Side-chain substitutions in an antibody Fv directed at a DUF4263 domain-containing protein

The target is a DUF4263 domain-containing protein from Gammaproteobacteria: MAIDDFKHILMFQSHETENVFHELIEKHPILLDVYGHCESKPKLRYPQGELSPIGKSYLEPDFIVSYSDQSYKLVELERASKNVVTRQGQPRAEVGQAIFQTAEWVHYIREHYGLIRSRYPGIHTKYKTSVIMSRSTQASFRGVTDMNRYKELVIQQFSIDEILTYDDLFDRACTAYTILTGLSPHRI

The starting Fv, which is the first baseline: VH: QVQLQESGPGLVKPSETLSLTCTVSGYSISDGSHWGWIRQPPGKGLEWIGSIESDGNTNYNPSLKTRVTISVDTSKNQFSLKLSSVTAADTAVYYCARVVMMDMMMLGLTLILVDIWGQGTMVTVSS VL: QSALTQPPSASGSPGQSVTISCTGTSSDVVYQNLVSWYQQHPGKAPKLMIYEASKRFSGVPDRFSGSKSGNTASLTVSGLQAEDEADYYCSSATSDDNLVFGGGTKLTVL

This is the structural model for those sequences.
Amino acid sequence: MAIDDFKHILMFQSHETENVFHELIEKHPILLDVYGHCESKPKLRYPQGELSPIGKSYLEPDFIVSYSDQSYKLVELERASKNVVTRQGQPRAEVGQAIFQTAEWVHYIREHYGLIRSRYPGIHTKYKTSVIMSRSTQASFRGVTDMNRYKELVIQQFSIDEILTYDDLFDRACTAYTILTGLSPHRI
Amino acid sequence: QVQLQESGPGLVKPSETLSLTCTVSGYSISDGSHWGWIRQPPGKGLEWIGSIESDGNTNYNPSLKTRVTISVDTSKNQFSLKLSSVTAADTAVYYCARVVMMDMMMLGLTLILVDIWGQGTMVTVSS
Amino acid sequence: QSALTQPPSASGSPGQSVTISCTGTSSDVVYQNLVSWYQQHPGKAPKLMIYEASKRFSGVPDRFSGSKSGNTASLTVSGLQAEDEADYYCSSATSDDNLVFGGGTKLTVL
Repeated sequence: MAIDDFKHILMFQSHETENVFHELIEKHPILLDVYGHCESKPKLRYPQGELSPIGKSYLEPDFIVSYSDQSYKLVELERASKNVVTRQGQPRAEVGQAIFQTAEWVHYIREHYGLIRSRYPGIHTKYKTSVIMSRSTQASFRGVTDMNRYKELVIQQFSIDEILTYDDLFDRACTAYTILTGLSPHRI
Repeated sequence: QVQLQESGPGLVKPSETLSLTCTVSGYSISDGSHWGWIRQPPGKGLEWIGSIESDGNTNYNPSLKTRVTISVDTSKNQFSLKLSSVTAADTAVYYCARVVMMDMMMLGLTLILVDIWGQGTMVTVSS
Repeated sequence: QSALTQPPSASGSPGQSVTISCTGTSSDVVYQNLVSWYQQHPGKAPKLMIYEASKRFSGVPDRFSGSKSGNTASLTVSGLQAEDEADYYCSSATSDDNLVFGGGTKLTVL
């Protein structure tokens, strides 16, 4: 059911905005994370009279996933249709923009944990940042010979904890489905 | 809504090059899809010609590979087919297509299908 | 020659069910759950009906169903209607990421 809906979006609607994936995950949070509690579009508000370094009154991750050990994952979704790599082998500007948003969240948590401590106890010490964008194709990666090693370079260079394509997320969801049910998600 | 429309000459002389263009509307060709050509001789079945990714990567039917060139013009939102050294056997309706290609990693296979077809254009090879 | 074998024709009366087969070899392009089915009316482009052997494409009536067993995929049209008279093609992928089509089946509604 949910796996089939995800596959349908990847196959036929990946040119749409990232909202199509956001709505799917809101409906089926298990597609994003099997173990955590997913909160959609939580607001991290600045104190009255204060703005972010770039003029925002609040930050809005696409998701915050909360785990029972008081650890967290903060998630940003971007378009599936955008390439990850330039012709020169560098991450595209959209990758940098997504990572910068996650850096804003980290900076907020460091400065304003007291405002969110009751909602997210422990988030200041136990969090990971994640960006989901693009597809796992040669076009998206400009013929990079090893997509996973390229993602490791991006992680190392930009202080992001995780960068996934929507194909990566789909594969993760399929694996979890098989482990939890013993059934193939691709049964006819 | 994505639409595909073939254009090009309906008559080509033997030994010459068949040249067709597909204009894509409702979708940017550079946004990471696959684009293909399929043909159908009169009264006969469908035959895959090949496909191209937005980065220029191509896959051609091995039986046609030596005569086929598929290319992309992102500035015009078009892709094209050239088939060289044509004979009467190349007379067919030619369709351009959006090709869905998805790696089914858990199965170790690739899913390939066509979800959008052009209307088709008849090309006759005759002297 | 096509690696996917379909019967050249099939027929049925209105309201009946008709099944069209698509058979490959065990090392062939008809592999597990990756067969698609296309419908083509005369003078028209084909359109996708079924993918992954059994999944209906958007807008396809539920009287069209697909299945597979071993090397054989099957398309079943139940409650046959006059507009179902068309050519039907199965397809699958080769190991080098090309499509292959079956030879097609002409479905006649009697």

None of these binders has been made or assayed, so structures and binding outcomes alike are predictions. Numbering is sequential along each chain; H: and L: mark the heavy and light chains, and target residues have no prefix.

(1) The first mutant combines H:Y27K, H:V100K and H:M105Y. Originally H:Y27 rests on H15, H:V100 lies against M11 and F12, and H:M105 grazes D171. The mutant seems, in prediction, to bind less strongly than the baseline. It cannot be placed reliably on the target, though a lysine charge beside nonpolar M11 and F12 is a plausible liability.

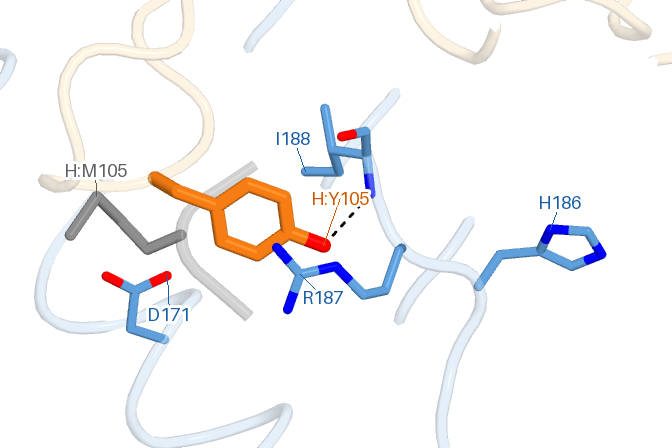
H:M105Y near D171, H186, R187 and I188, with the old side chain gray, the new one orange and target residues blue. Only one of the repeated predictions is pictured each time, with dashes for its possible hydrogen bonds; only those that persist from model to model count as bonds in the text.

(2) H:D31E and L:Y51F alter residues that touch S81 and the M11–F12 pair, respectively. So edited, the Fv is expected to bind less strongly. No dependable binding geometry emerges, leaving the cost of these conservative substitutions unexplained.

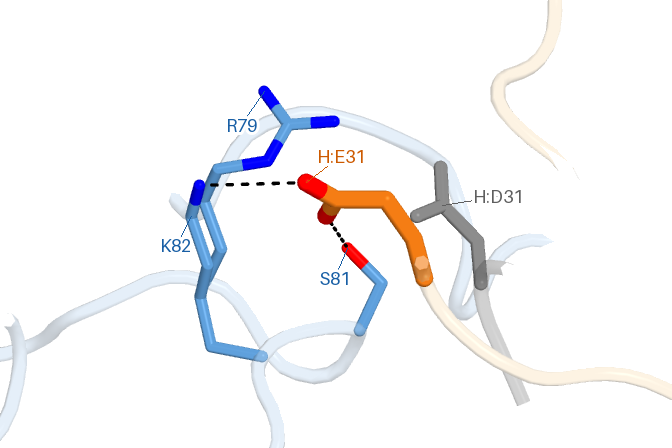
H:D31E beside R79, S81 and K82.

(3) H:D55S, H:M102F and H:M106F come together. H:D55 touches A139, H:M102 sits among K7, L10, M11 and F170, and H:M106 meets P185 and H186. Predicted affinity increases, and this mutant becomes the baseline. H:S55 forms a backbone hydrogen bond to R142, while both phenylalanines keep the methionines' partners. A rigid ring may fill the largely nonpolar site around H:102 better, although no substitution can be credited alone.

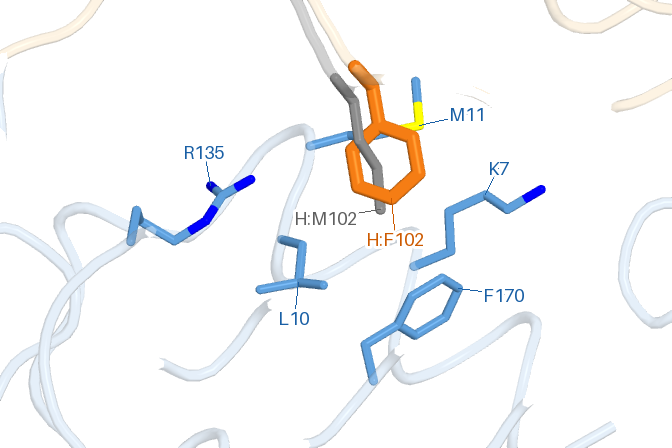
H:M102F among K7, L10, M11, R135 and F170.

(4) H:G32L replaces a glycine that only brushes A139. Relative to the baseline, it is predicted to bind better, and it is kept. The leucine contacts S81, K82, N83, R135, A139 and S140, its backbone hydrogen-bonds to that of S81, and neighboring H:D31 gains contact with K82. It probably fills a gap between two target segments and steadies CDR-H1.

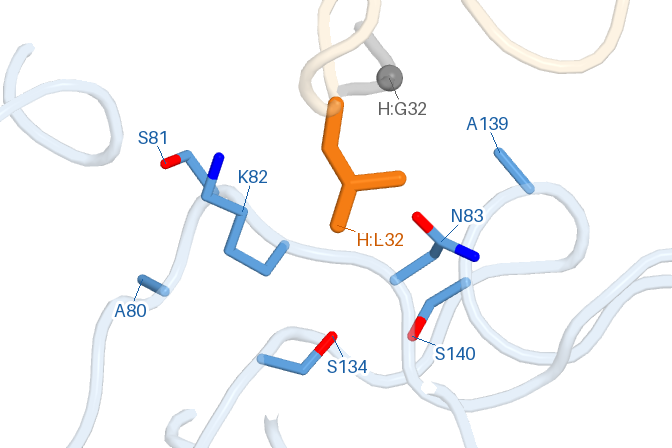
H:G32L with S81, K82, N83, A139 and S140.

(5) H:D103K and H:M104E change an aspartate with no lasting contact and a methionine that scarcely reaches K7. The pair registers as tighter in prediction and joins the baseline. H:E104 forms a salt bridge with K7, while H:K103 remains unengaged. Charge pairing may explain the gain, although this bridge does not persist in later models.

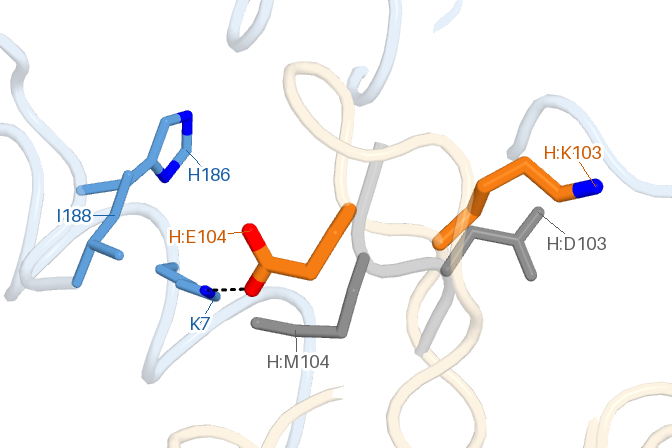
H:M104E and H:D103K near K7, H186 and I188.

(6) H:L32A, L:K55R and L:F57W alter the leucine between the S81 and A139 segments, a lysine paired with D4, and a ring on F12. Modelled binding appears far weaker than the baseline's. L:R55 and L:W57 retain those partners, but H:A32 merely skims its site, and the H:D31 contact with K82 and a hydrogen bond from H:R98 to H15 disappear. Lost leucine packing is the likeliest cause, though the light-chain changes may contribute.

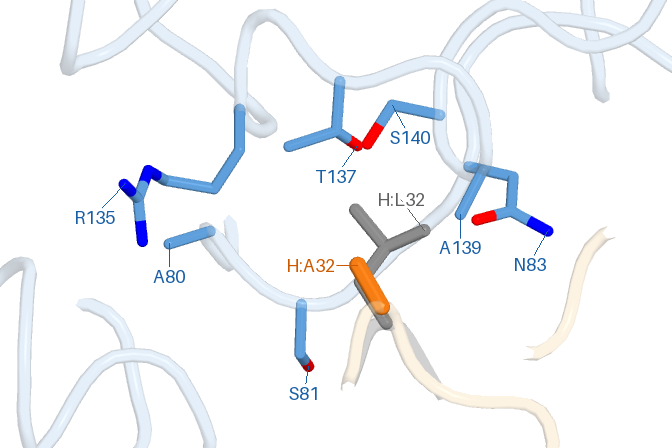
H:L32A with S81, N83, R135, T137, A139 and S140.

(7) H:S33G and H:L107S, at positions without stable contacts, accompany L:K55F, which replaces the lysine paired with D4. With these substitutions the Fv is expected to bind more strongly, and all three are carried forward. L:F55 lies against D4 and I188; H:V2 gains H15 and H:Y27 gains S81, while H:E53 loses its hold on A139. The ring may help by adding packing and removing a positive charge near K7, but its effect is not isolated.

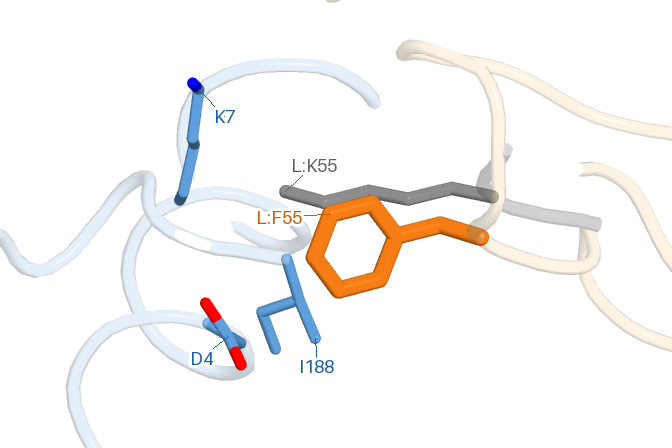
L:K55F beside D4, K7 and I188.

(8) H:F106A and H:L113P replace a phenylalanine that now lacks a steady partner and a leucine on F12. Computed affinity decreases. H:A106 touches H186 and H:P113 touches M11 and F12, so lost contacts do not explain the result. Proline may instead strain the CDR-H3 backbone.

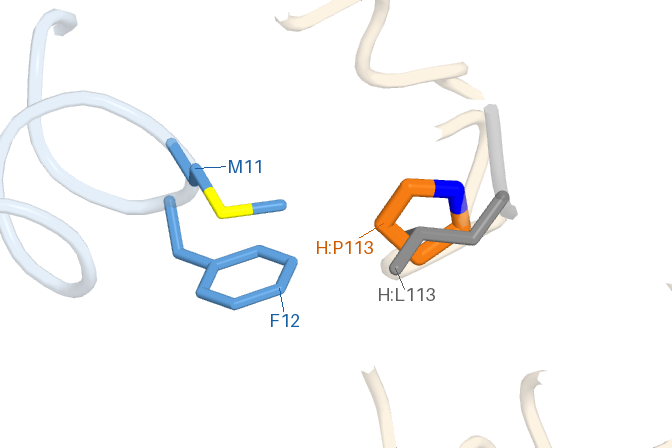
H:L113P beside M11 and F12.

(9) H:Y27F and H:D31Y change a tyrosine on H15 and S81 and an aspartate that touches S81 and forms a salt bridge with K82. Against the baseline, the mutant is predicted to bind worse. H:F27 keeps only H15, and H:Y31 keeps both neighbors without the charge pair. These losses apparently outweigh a new salt bridge between L:E52 and R187.

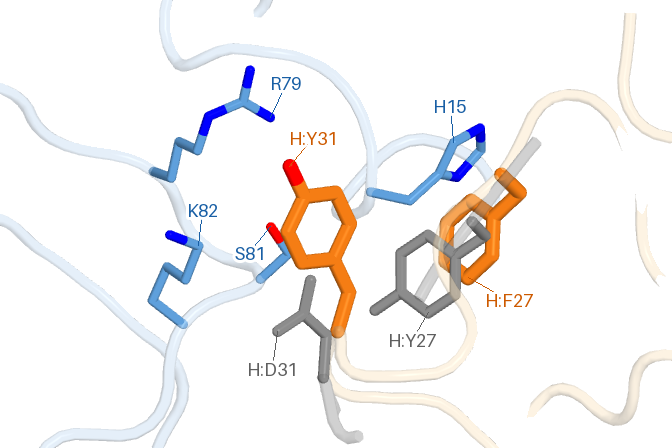
H:D31Y and H:Y27F with H15, R79, S81 and K82.

(10) L:V30E changes a CDR-L1 residue with no persistent target contact. The prediction is essentially indistinguishable from the baseline, which is retained. The glutamate also finds no partner, which probably explains its neutrality despite some added heavy-chain contacts.

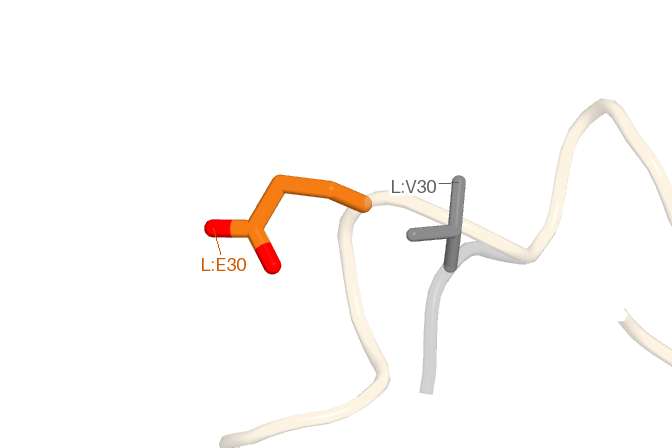
L:V30E, with no target residue close enough to draw.

(11) H:F102M and L:F57P replace two rings, the first among K7, L10, M11 and F170 and the second on F12. This mutant seems, as modelled, to bind less strongly than the baseline. Methionine keeps the same neighbors, whereas proline loses F12. Uncovering F12 is a likely cost, and a poorer fit at H:102 would agree with mutant 3.

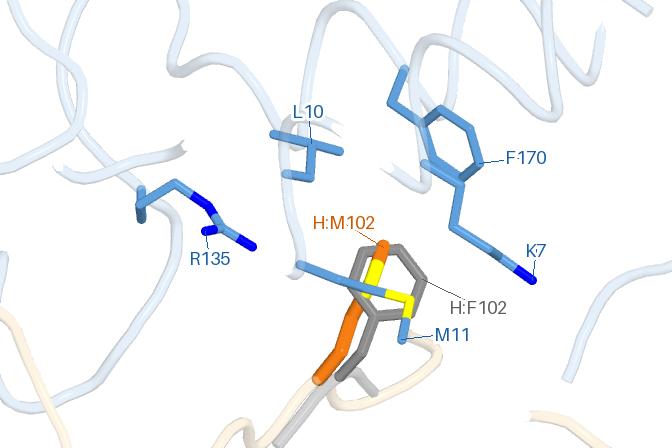
H:F102M among K7, L10, M11, R135 and F170.

(12) H:L32G, H:E53D and H:F106M alter the leucine spanning the S81 and A139 segments, a glutamate grazing A139, and an unengaged phenylalanine. Edited this way, the Fv is expected to bind less strongly. H:G32 hardly reaches S81, H:D53 still grazes A139, and H:M106 meets P185. Since mutant 4 isolates the reverse change at H:32, the vacated leucine site is the probable cause.

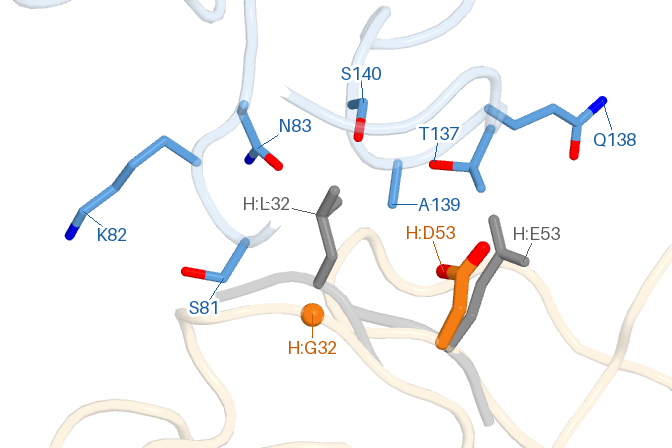
H:L32G and H:E53D with S81, K82, N83, A139 and S140.

(13) H:L32D and L:F55K put charges in place of that same leucine and the ring on D4 and I188. Predicted affinity falls. H:D32 touches R135 and hydrogen-bonds to T137 but gives up S81 through N83, while L:K55 regains the D4 salt bridge close to positively charged K7. The new polar bonds appear to be a poor exchange for broad packing.

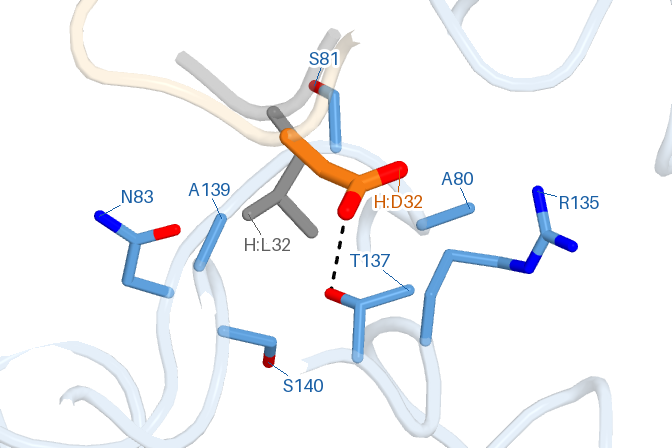
H:L32D with S81, N83, R135, T137 and A139.

(14) H:Y27T and H:S55E replace a tyrosine on H15 and S81 and a serine on A139. Relative to the baseline, predicted binding is about the same, and neither is adopted. H:T27 retains only H15, while H:E55 touches A139 and R142. Either both positions are tolerant or a loss and a gain cancel.

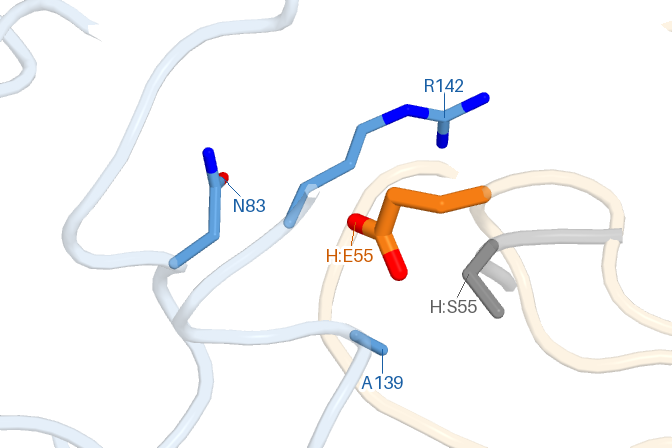
H:S55E near N83, A139 and R142.

(15) H:R98S, H:V100Y and L:F57Y are combined. H:R98 hydrogen-bonds to H15 and the F12 backbone, H:V100 contacts M11 and F12, and L:F57 also meets F12. The prediction marks this mutant as far looser than the baseline, with no reliable placement on the target. Lost arginine hydrogen bonds and crowding by tyrosine at H:100 are plausible causes that cannot be separated.

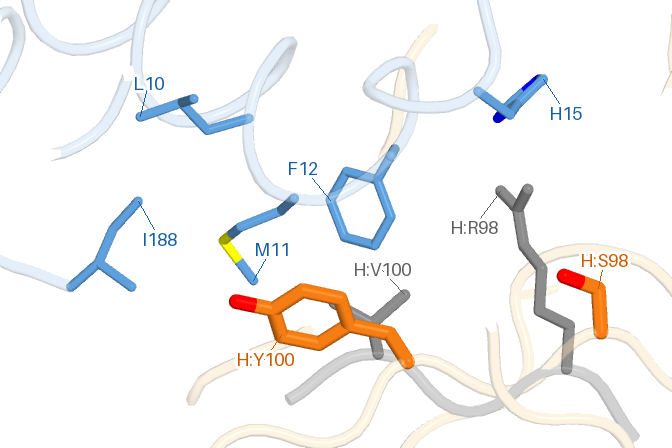
H:V100Y and H:R98S with L10, M11, F12 and H15.

(16) H:L32D, H:E104M and H:F106L change the leucine between the S81 and A139 segments and two residues currently without steady contacts. Computed binding appears weaker than the baseline's. H:D32 keeps the backbone bond to S81 and hydrogen-bonds to T137, but packs only against R135 and T137. H:M104 reaches R187 and I188, and H:L106 brushes S184 and I188. As in mutant 13, reduced packing at H:32 is the likely cost.

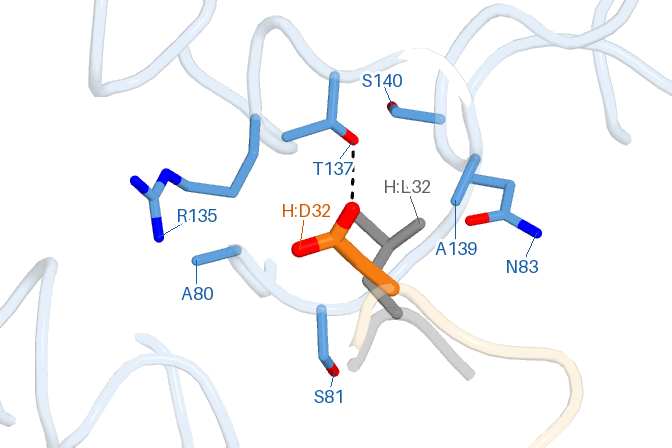
H:L32D among S81, N83, R135, T137 and S140.

(17) H:F106M alone replaces the unengaged CDR-H3 phenylalanine. With this substitution the Fv is expected to bind about as strongly, and the baseline stands. Methionine only grazes R187, suggesting that this position contributes little.

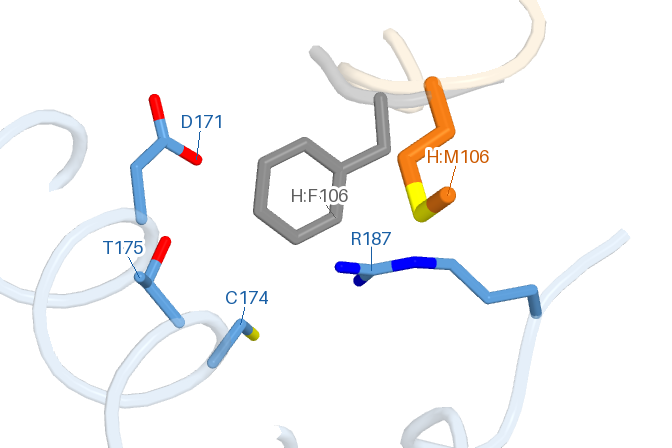
H:F106M near D171, C174, T175 and R187.

The best design overall is mutant 7, which has a confidently modelled interface and is predicted to bind far better than the starting Fv. It carries H:G32L, H:S33G, H:D55S, H:M102F, H:D103K, H:M104E, H:M106F, H:L107S and L:K55F.

Its sequence is: VH: QVQLQESGPGLVKPSETLSLTCTVSGYSISDLGHWGWIRQPPGKGLEWIGSIESSGNTNYNPSLKTRVTISVDTSKNQFSLKLSSVTAADTAVYYCARVVMFKEMFSGLTLILVDIWGQGTMVTVSS VL: QSALTQPPSASGSPGQSVTISCTGTSSDVVYQNLVSWYQQHPGKAPKLMIYEASFRFSGVPDRFSGSKSGNTASLTVSGLQAEDEADYYCSSATSDDNLVFGGGTKLTVL

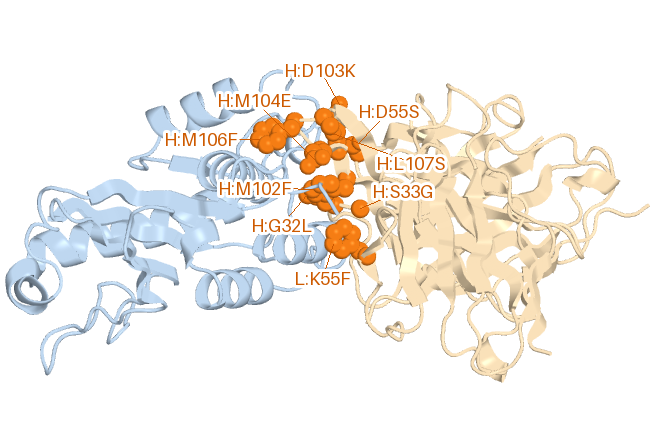
The final complex, with the target pale blue, the binder pale orange and side chains that differ from the start as orange spheres.

The predictions favor a binder that covers two regions of this target. Around M11 and F12, they favor nonpolar packing from H:V100, H:F102, H:L111, H:L113, L:L48, L:Y51 and L:F57. At the rim of this patch, H:R98 hydrogen-bonds to F12 and H15, L:E52 pairs with K7, and phenylalanine appears preferable to lysine at L:55. Between the S81 and A139 segments, they favor leucine at H:32, the only gain traced to a single substitution, with aspartate at H:31 to meet K82.

The changes to avoid, with the caution that each occurs alongside others, are small or acidic residues at H:32, charged or bulky ones at H:100, replacement of H:D31 or H:R98, and proline at H:113 or L:57. Predicted binding tolerates glutamate at L:30 and methionine at H:106, positions that have no firm hold on the target.